# Interface changes in an antibody Fv against a GCN5 family acetyltransferase

The starting design was an antibody Fv that sat with its CDR-H3 loop along a surface loop of a GCN5 family acetyltransferase from Pseudoalteromonadaceae. All structures and binding effects described here were computed rather than measured.

Target sequence: MAISFNTPRLNVIEINSNTAKLEQTTLVNALPSILTPAVVEILPSYFQGIDSIAAAEKWLANMLNECRLLMLQSQQQEVVGLLFIYTENHDAHIGYLLAEQYWGRGLAFELLQGFINLASTQSHWHKLIAGVDESNTPSIKLLKKLAFEEQASKENGMLFFEFNLNQGTQ

Starting design: VH: QVQLQESGAGLVKPSETLSLTCGVAGGSISGKYWSWIRQPPGKGLEWIGEIYYTGFKNYNPSLKSRVTISVDTSKSQFSLKLSSVTAADTAVYYCAREDNTIDDRAAFDYWGQGTLVTVSS VL: DIQMTQSPSILSASVGDRVTITCRASQSILINLAWYQQKPGKAPTLVIYDADDLQSGVPSRFSGTESGTEFTLTISSLQPDDFATYYCQQGFSIPFTFGQGTKLEIK

Predicted complex (target, then binder):
């Protein structure tokens, strides 16, 4: 089932093949301005070079085959960024990005707090998992402020943080 | 270490345009928001506006009709013009950097030393 | 515009004292609150960002807390260098706004 939620400054909606064409087009048109060199610098190569509508359409189709994708919009309907969700069993692996002009506004904290609140009402998710490069001090601080707990395991310089959702039904 | 320095005329006549430039040294102007903030003598701080290095900008609505902020990345400078000034515009004017990492700092981590601009006939 | 109201306006204290300055936002700003220190004739300097994170180089005697729309700056044991004026600032919505300031004076 598609999900959506709002925060004080963000409207967040899931994009998939069943989403209205207007919303899909809105995202596709915005992707070249979101996936700029600064935003994608440390991301895999398939995030690179998204500088045309055609490249954005192909990128979106590929991403929707791999994960659930939520579009973040401002109150003025501008596309602010994306939230990625890959569910493995009851674990939701999450990632996000924001267009670079929206950095330094407290929107990453706001987004993730809103998503934690939504996810706590979802019975099929038991925990959230985020992977962060060990050198990415800002993201590590953000996750700790949101009460994610650092795990002992580490893979190729990647740290993992977990947030336990509802501990199941009583 | 990033250093910011304001420059411009310290005395401006009523109805004229206040014009200041901030020079940025010891760091890149790219990838950051750059703000102007003012402080009337003995008073608190007022945010005037900001500009991103790409030219995207936001202004305080109370000043929007009179404010122009611009950036010249090749000179590592950004500027403020405030038109139609009155005595109420007398203040110390600061330029400041906002660190815009994804860790969501909406805060000014480096400030210039400030320059007093007096509006007087 | 989000109004930021600081209290007290003036605080007299001695070296070694524990002091607390309060800032209240007129609406929710989540954690988008910074604290600045300003000495006479100088520019403000950042002390706390994101409500409770210390800026690099700031002594650990400074701390911040948040509860709803109320934010505090605490100095656990005052040093001579800490006597200054303190401002809070919200970074949640345009225009960014500052509290009116709290002057921390030697008793």
């Amino acid at each position: 089932m598609a999900i959506s939620f709002n925060t004080p400054r963000l409207n967040v909606i899931e994009i998939n093949s069943n989403t209205a064409k207007l919303e899909q087009t809105t995202l596709v048109n915005a992707l070249p301005s979101i996936l700029t060199p600064a935003v994608v610098e440390i991301l895999p190569s398939y995030f690179q070079g998204i500088d045309s509508i055609a490249a954005a359409e192909k990128w979106l189709a590929n991403m929707l085959n791999e994960c659930r994708l939520l579009m973040l919009q401002s109150q003025q309907q501008e596309v602010v960024g994306l939230l990625f969700i890959y569910t493995e069993n009851h674990d939701a692996h999450i990632g996000y990005l924001l267009a670079e002009q929206y950095w330094g506004r407290g929107l990453a904290f706001e987004l993730l707090q809103g998503f934690i609140n939504l996810a706590s009402t979802q019975s099929h998710w038991h925990k959230l998992i985020a992977g962060v490069d060990e050198s990415n001090t800002p993201s590590i601080k953000l996750l700790k402020k949101l009460a994610f707990e650092e795990q002992a395991s580490k893979e190729n310089g990647m740290l993992f943080f977990e947030f336990n959702l509802n501990q199941g039904t009583q | 270490q990033v250093q910011l320095q304001e420059s411009g005329a310290g005395l401006v006549k009523p109805s004229e345009t206040l014009s200041l430039t901030c020079g940025v040294a010891g760091g890149s102007i790219s990838g950051k928001y750059w703000s102007w903030i003012r402080q009337p003598p003995g008073k608190g701080l007022e945010w005037i506006g900001e500009i991103y290095y790409t030219g995207f900008k936001n202004y305080n609505p109370s000043l929007k009709s009179r404010v122009t902020i611009s950036v010249d990345t090749s000179k590592s400078q950004f500027s403020l013009k405030l038109s139609s000034v009155t005595a109420a515009d007398t203040a110390v004017y600061y330029c400041a950097r906002e660190d815009n990492t994804i860790d969501d700092r909406a805060a000014f981590d480096y400030w210039g030393q400030g320059t007093l601009v007096t509006v007087s006939s | 515009d989000i109004q930021m109201t600081q209290s007290p306006s003036i605080l007299s204290a001695s070296v070694g004292d524990r002091v607390t300055i309060t800032c209240r936002a007129s609406q929710s700003i989540l954690i988008n609150l910074a604290w600045y220190q300003q000495k006479p004739g100088k520019a403000p300097t950042l002390v706390i960002y994101d409500a409770d994170d210390l800026q690099s180089g700031v002594p650990s005697r400074f701390s911040g807390t948040e509860s709803g729309t109320e934010f505090t700056l605490t100095i656990s044991s005052l040093q001579p260098d800490d006597f200054a004026t303190y401002y809070c600032q919200q970074g949640f919505s345009i225009p960014f706004t500052f509290g009116q300031g709290t002057k921390l004076e030697i008793k």

Binder residues carry the prefix H: (heavy chain) or L: (light chain), target residues carry none, and numbering is sequential along each chain.

In CDR-H3, H:T101 and H:A106 made backbone hydrogen bonds with G104, while H:I102 rested on the strand residues Y96 and L98. H:E50 and H:E98 formed salt bridges with R105, and heavy-chain tyrosines engaged E100 and Q101. The light chain set L:I31 against the helix residues F109 and K145, paired L:D52 and L:D53 with K145, and reached P8 and R9 through L:F92.

1. H:T101P with H:R105K was predicted to be severely damaging relative to the starting design. H:T101 had bonded to the backbone of G104, which H:R105 only brushed. The variant could not be placed reliably on the target, so its contacts were unknown. Proline lacks an amide hydrogen and restricts the backbone, which may have upset the loop, but neither change was tested alone.

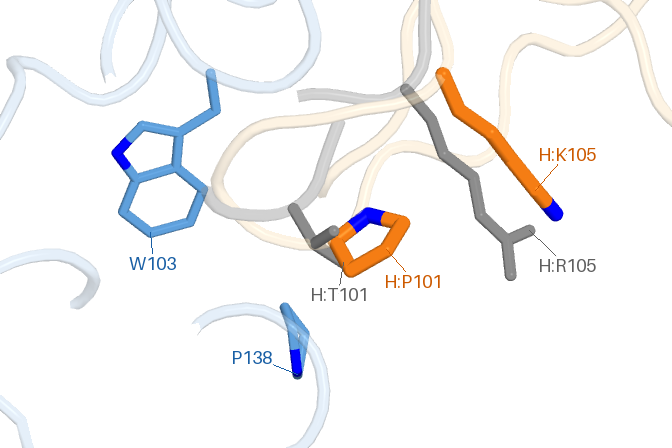
H:T101P and H:R105K near W103 and P138, with old side chains in gray, new ones in orange and target residues in blue. The close-ups each come from a single predicted structure, whose polar contacts are dashed; some don't hold up in repeat predictions, and the text doesn't count them.

2. Together, L:D50P and L:F92V were predicted to be highly damaging. The backbone of L:D50 had hydrogen-bonded to K145, and L:F92 had lain against P8 and R9 with a backbone bond to R9. No dependable binding arrangement emerged afterward. Proline may have distorted CDR-L2, or valine may have covered too little of the surface under the ring.

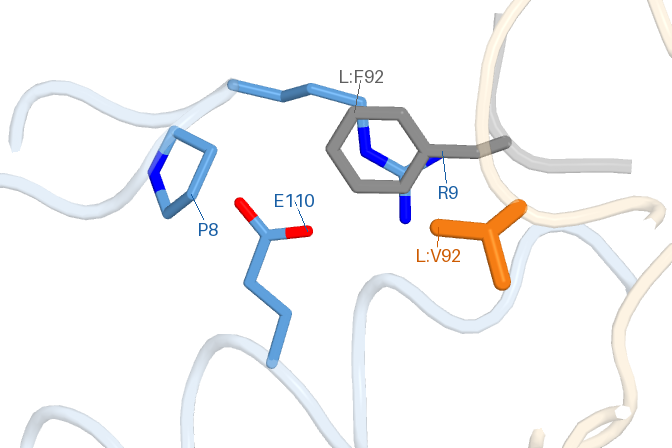
L:F92V beside target residues P8, R9 and E110.

3. The pairing of L:I31F and L:D50E was also predicted to be very damaging. L:I31 had fitted against F109 and K145, next to the backbone bond from L:D50 to K145. Enlarging both side chains could have crowded this spot, although the variant's position was too uncertain to show it.

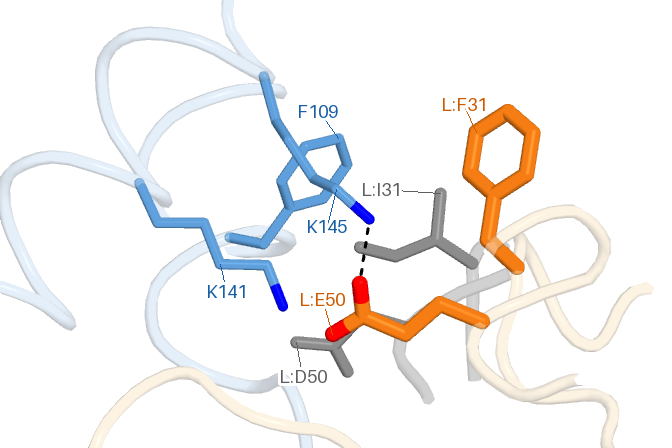
L:I31F and L:D50E with F109, K141 and K145 of the target.

4. H:I102G combined with L:N32L was predicted to be damaging. Glycine gave up the isoleucine's packing on Y96 and L98, merely grazing W103, G104 and P138, and the H:T101 bond to G104 disappeared. L:L32 met G106 more fully than asparagine had, and L:D53 gained a salt bridge to K141. These gains apparently could not replace a hydrophobic anchor in CDR-H3.

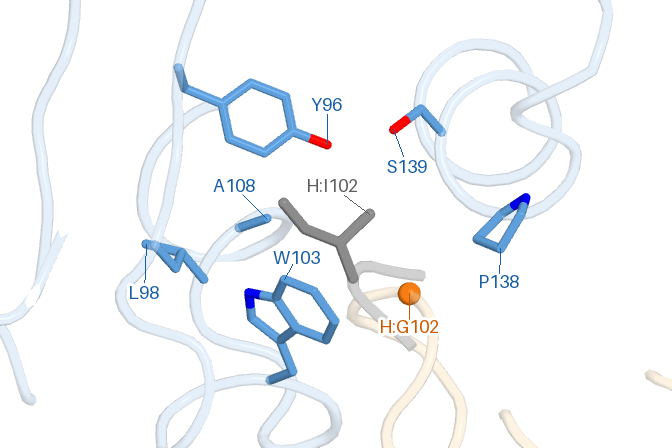
H:I102G among target residues Y96, L98, W103, A108, P138 and S139.

5. For L:I31V with L:D52W, the predicted effect was strongly damaging. The original residues had supplied packing on F109 and K145 and a salt bridge to K145, respectively; the variant had no trustworthy placement. Valine offers less nonpolar surface, and tryptophan replaces a negative charge with bulk, so either could have been responsible.

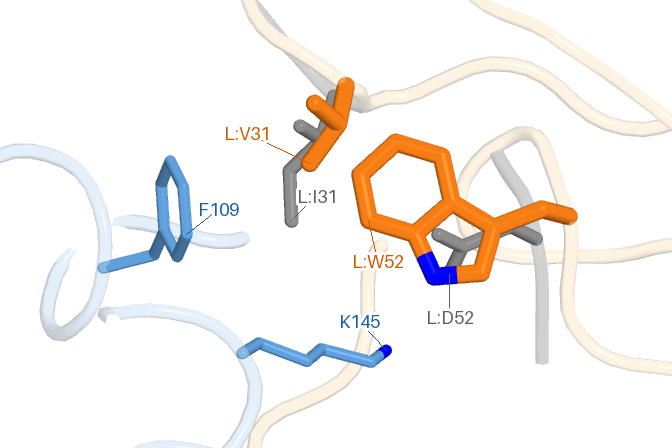
L:I31V and L:D52W next to the target's F109 and K145.

6. H:E98D and L:D50Y were predicted to be tolerated, with essentially no net effect, and the starting design stayed in place. The shorter acid still reached R105, while L:Y50 packed against K145 in place of the earlier backbone bond. H:N100 gained a hydrogen bond to the W103 backbone, but H:T101 lost its bond to G104 and H:I102 came off Y96 and L98. The gains and losses may have balanced.

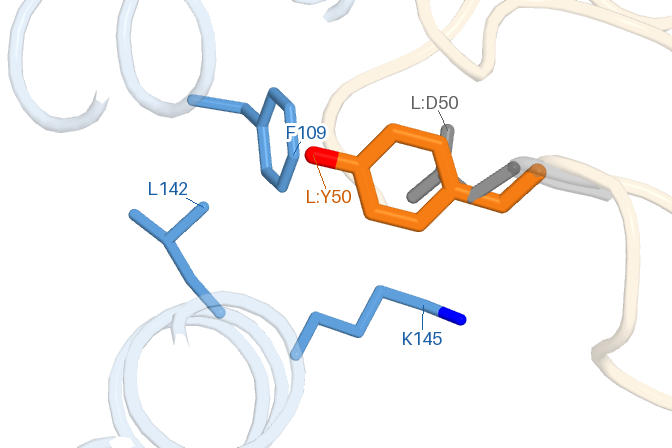
L:D50Y shown with target residues F109, L142 and K145.

7. H:F56Y together with H:R105A was predicted to be highly advantageous, and both changes were carried forward. Neither ring at H:56 held a steady target contact, and the alanine, like the arginine, only skimmed the loop around G104. The difference appeared next door, where H:D104 gained backbone hydrogen bonds with R105 and G106. Removing a long cationic side chain near the target's own arginine may have let CDR-H3 settle closer, though the changes were not separated.

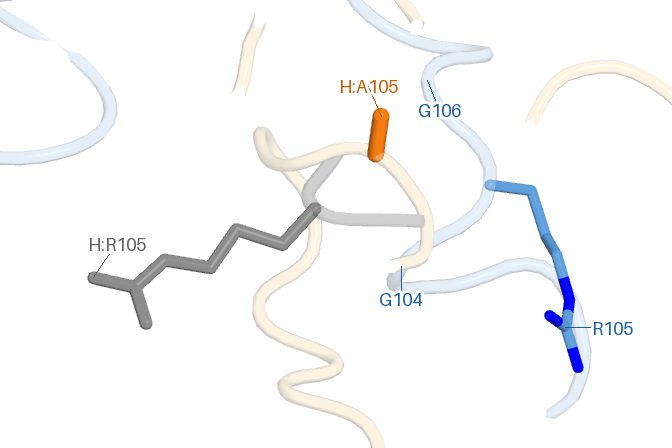
H:R105A alongside G104, R105 and G106 of the target.

8. H:N100W was predicted to be severely damaging compared with the best design so far. The asparagine had lightly touched W103 and G104, whereas tryptophan found no lasting contact. H:I102 left Y96, L97 and L98 and bonded to the G104 backbone, while H:T101 met P138 and H:D103 met A108. The large ring seems to have rearranged the loop at the expense of its hydrophobic packing.

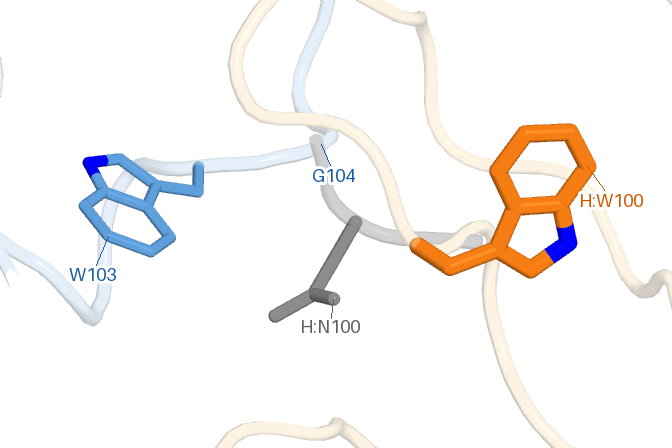
H:N100W near the target's W103 and G104.

9. The change H:Y52Q was predicted to be tolerated but neutral, and was not kept. Tyrosine had hydrogen-bonded to E100 and leaned on E100 and Q101; glutamine hardly reached either. H:Y56 came into contact with Q101, which may have compensated for the missing ring.

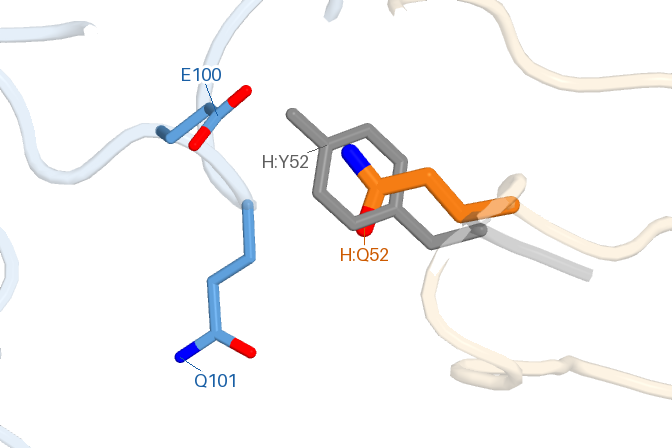
H:Y52Q with target residues E100 and Q101.

10. L:D52E plus L:F92E was predicted to be very damaging. L:D52 had paired with K145, and L:F92 had both packed against and bonded to R9, but the new complex could not be modelled with confidence. Although each glutamate could in principle complement a basic residue, the longer reach at L:52 or the lost aromatic surface at L:92 may have mattered more.

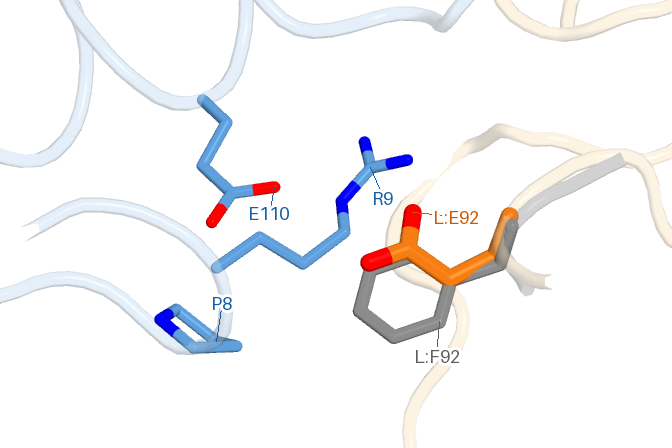
L:F92E near P8, R9 and E110, with the variant overlaid on the earlier design's pose.

11. On its own, H:G31D was predicted to be damaging. Glycine had made no consistent contact, while aspartate put a negative charge close to E100, and H:I102 lost its packing on L97. Repulsion between the carboxylates was a likely cause.

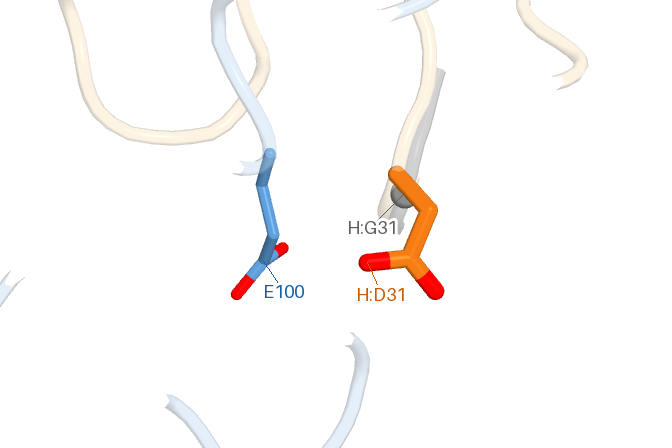
H:G31D beside the target's E100.

12. H:A106G was predicted to be advantageous and became part of the best design so far. The backbone hydrogen bond with G104 survived removal of the methyl group, and L:N32 gained a hydrogen bond to the backbone of R105. A smaller, more flexible residue plausibly let the target loop approach the light chain.

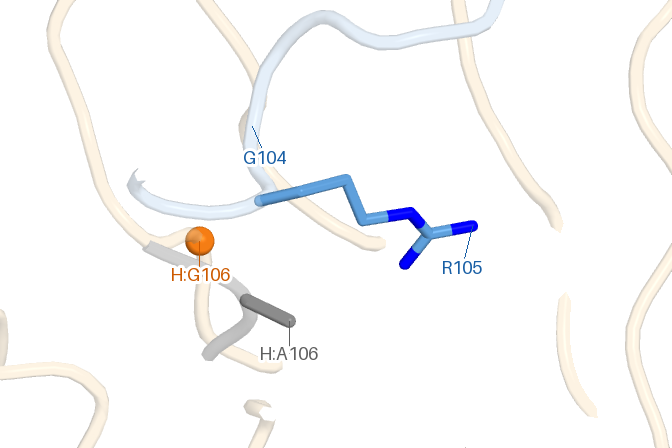
H:A106G with G104 and R105 of the target.

13. In combination, H:G31L and H:E98L were predicted to be advantageous, and both were kept. H:L31 lightly contacted A38 and E100, where glycine had offered nothing steady. H:L98 surrendered the salt bridge to R105 and only grazed G104 and R105. The contacts did not readily explain the gain. One possibility is that burying the glutamate had cost more than its salt bridge returned, since H:E50 also paired with R105.

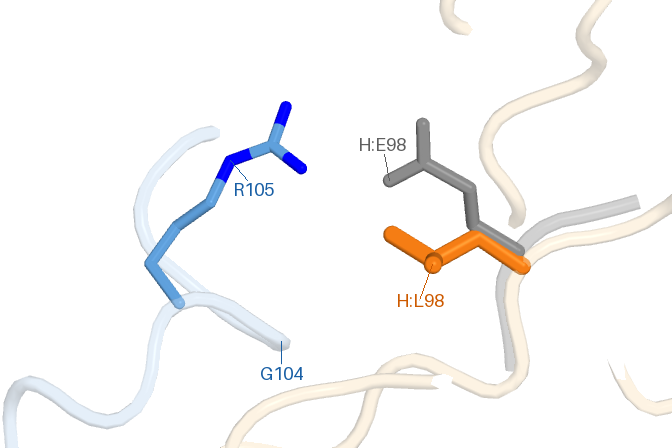
H:E98L next to target residues G104 and R105.

14. The predicted effect of L:F92Q was damaging. Glutamine preserved both the backbone bond to R9 and the packing against it. Elsewhere, H:D104 lost its backbone bond with R105, while H:G106 recovered a bond with G104 that had lapsed in the best design so far. A flat ring may suit the arginine better than a flexible amide, but the local contacts did not settle this.

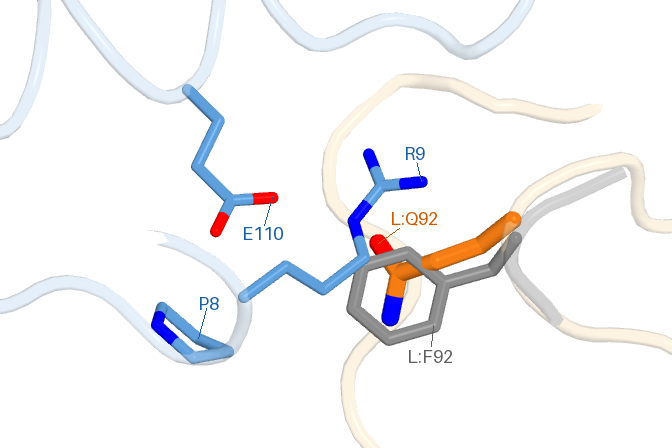
L:F92Q shown with the target's P8, R9 and E110.

15. L:I31T paired with L:D53Y was predicted to be damaging. Threonine kept the packing on F109 but not on K145. Tyrosine traded the K145 salt bridge for packing on K141 and K145 and a hydrogen bond to the K141 backbone. H:Y33 gained contact with Q101 and H:G106 bonded to G104, while H:D104 lost its bond to R105. Poorer charge pairing or reduced hydrophobic cover from L:31 could have outweighed the additions.

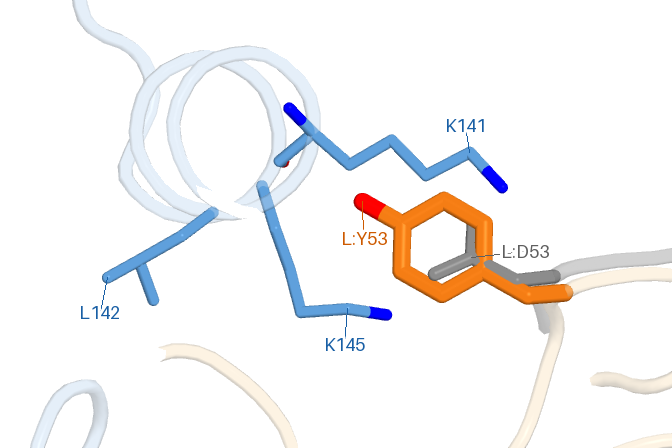
L:D53Y alongside target residues K141, L142 and K145.

16. The reversion H:Y56F, made with H:L98F, was predicted to be damaging. H:Y56 had by now settled against Q101, a contact phenylalanine did not hold. H:F98 pressed on G104, which leucine had only brushed. H:N100 took over the G104 backbone bond from H:T101 and met W103, H:Y52 met Q101, and H:I102 slipped off Y96 and L97. The bigger residue at H:98 may have displaced CDR-H3, though the missing hydroxyl could also have counted.

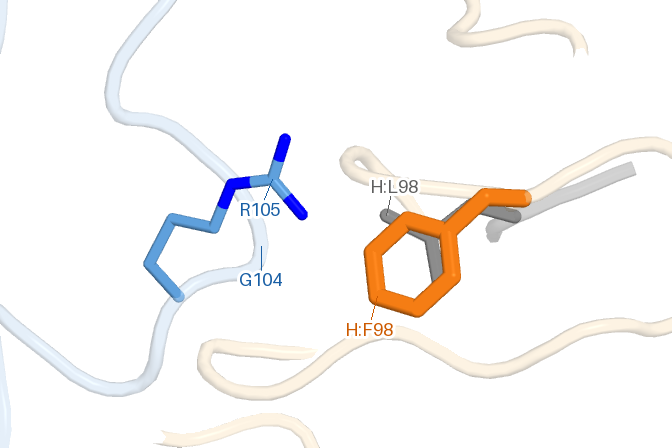
H:L98F near G104 and R105 of the target.

17. H:I102F with H:G106M was predicted to be strongly damaging. Isoleucine had spanned Y96, L97, L98 and W103, but phenylalanine retained only W103. Methionine, like glycine, scarcely met G104. H:T101 lost its bond to G104, and H:D103 shifted from P138 and S139 to Y96. The pattern suggested that the loop could not take the added bulk in its earlier position.

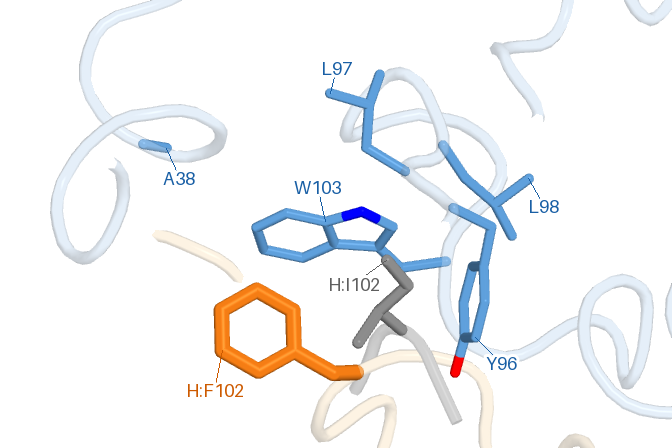
H:I102F among target residues A38, Y96, L97, L98 and W103.

The best design overall was variant 13, carrying H:G31L, H:F56Y, H:E98L, H:R105A and H:A106G. Together these changes were predicted to be highly advantageous over the start, and the interface was modelled with confidence.

Final design: VH: QVQLQESGAGLVKPSETLSLTCGVAGGSISLKYWSWIRQPPGKGLEWIGEIYYTGYKNYNPSLKSRVTISVDTSKSQFSLKLSSVTAADTAVYYCARLDNTIDDAGAFDYWGQGTLVTVSS VL: DIQMTQSPSILSASVGDRVTITCRASQSILINLAWYQQKPGKAPTLVIYDADDLQSGVPSRFSGTESGTEFTLTISSLQPDDFATYYCQQGFSIPFTFGQGTKLEIK

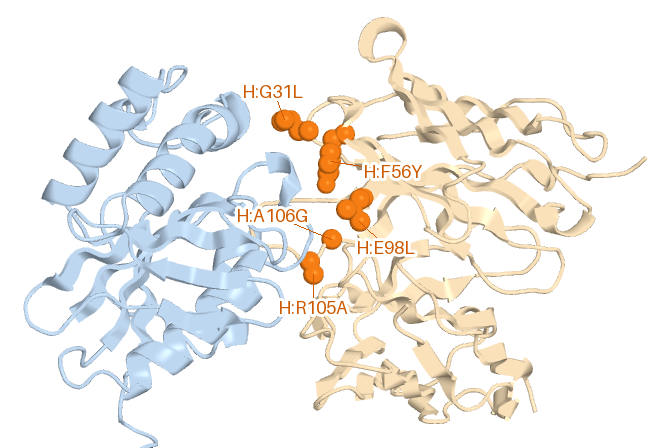
The whole final complex, with the target in pale blue, the binder in pale orange and side chains that differ from the start as orange spheres.

Against this target, the predictions favored a CDR-H3 lying backbone to backbone with G104, R105 and G106, bonded through H:T101 and H:D104, with small residues at H:105 and H:106. Isoleucine at H:102 covered the hydrophobic patch of Y96, L97, L98 and W103, while H:D103 hydrogen-bonded to Y96 and S139. R105 was held by the acid H:E50 and the rings of H:Y33 and L:F96, so H:98 could be leucine. Tyrosines at H:33, H:52, H:53 and H:56 lined E100 and Q101, although H:52 also accepted glutamine.

On the light chain, the favored arrangement had aliphatic L:L30 and L:I31 against F109, L:N32 bonded to the R105 backbone, L:Y49 bonded to K141, aspartates at L:52 and L:53 facing K145, and phenylalanine at L:92 against R9.

Single changes argued against aspartate at H:31 near E100, tryptophan at H:100 and glutamine at L:92. With less certainty, because the changes came in pairs, the predictions also disfavored proline at H:101 or L:50, replacing isoleucine at H:102 or L:31, altering the aspartates at L:52 and L:53, and adding bulk at H:98 or H:106.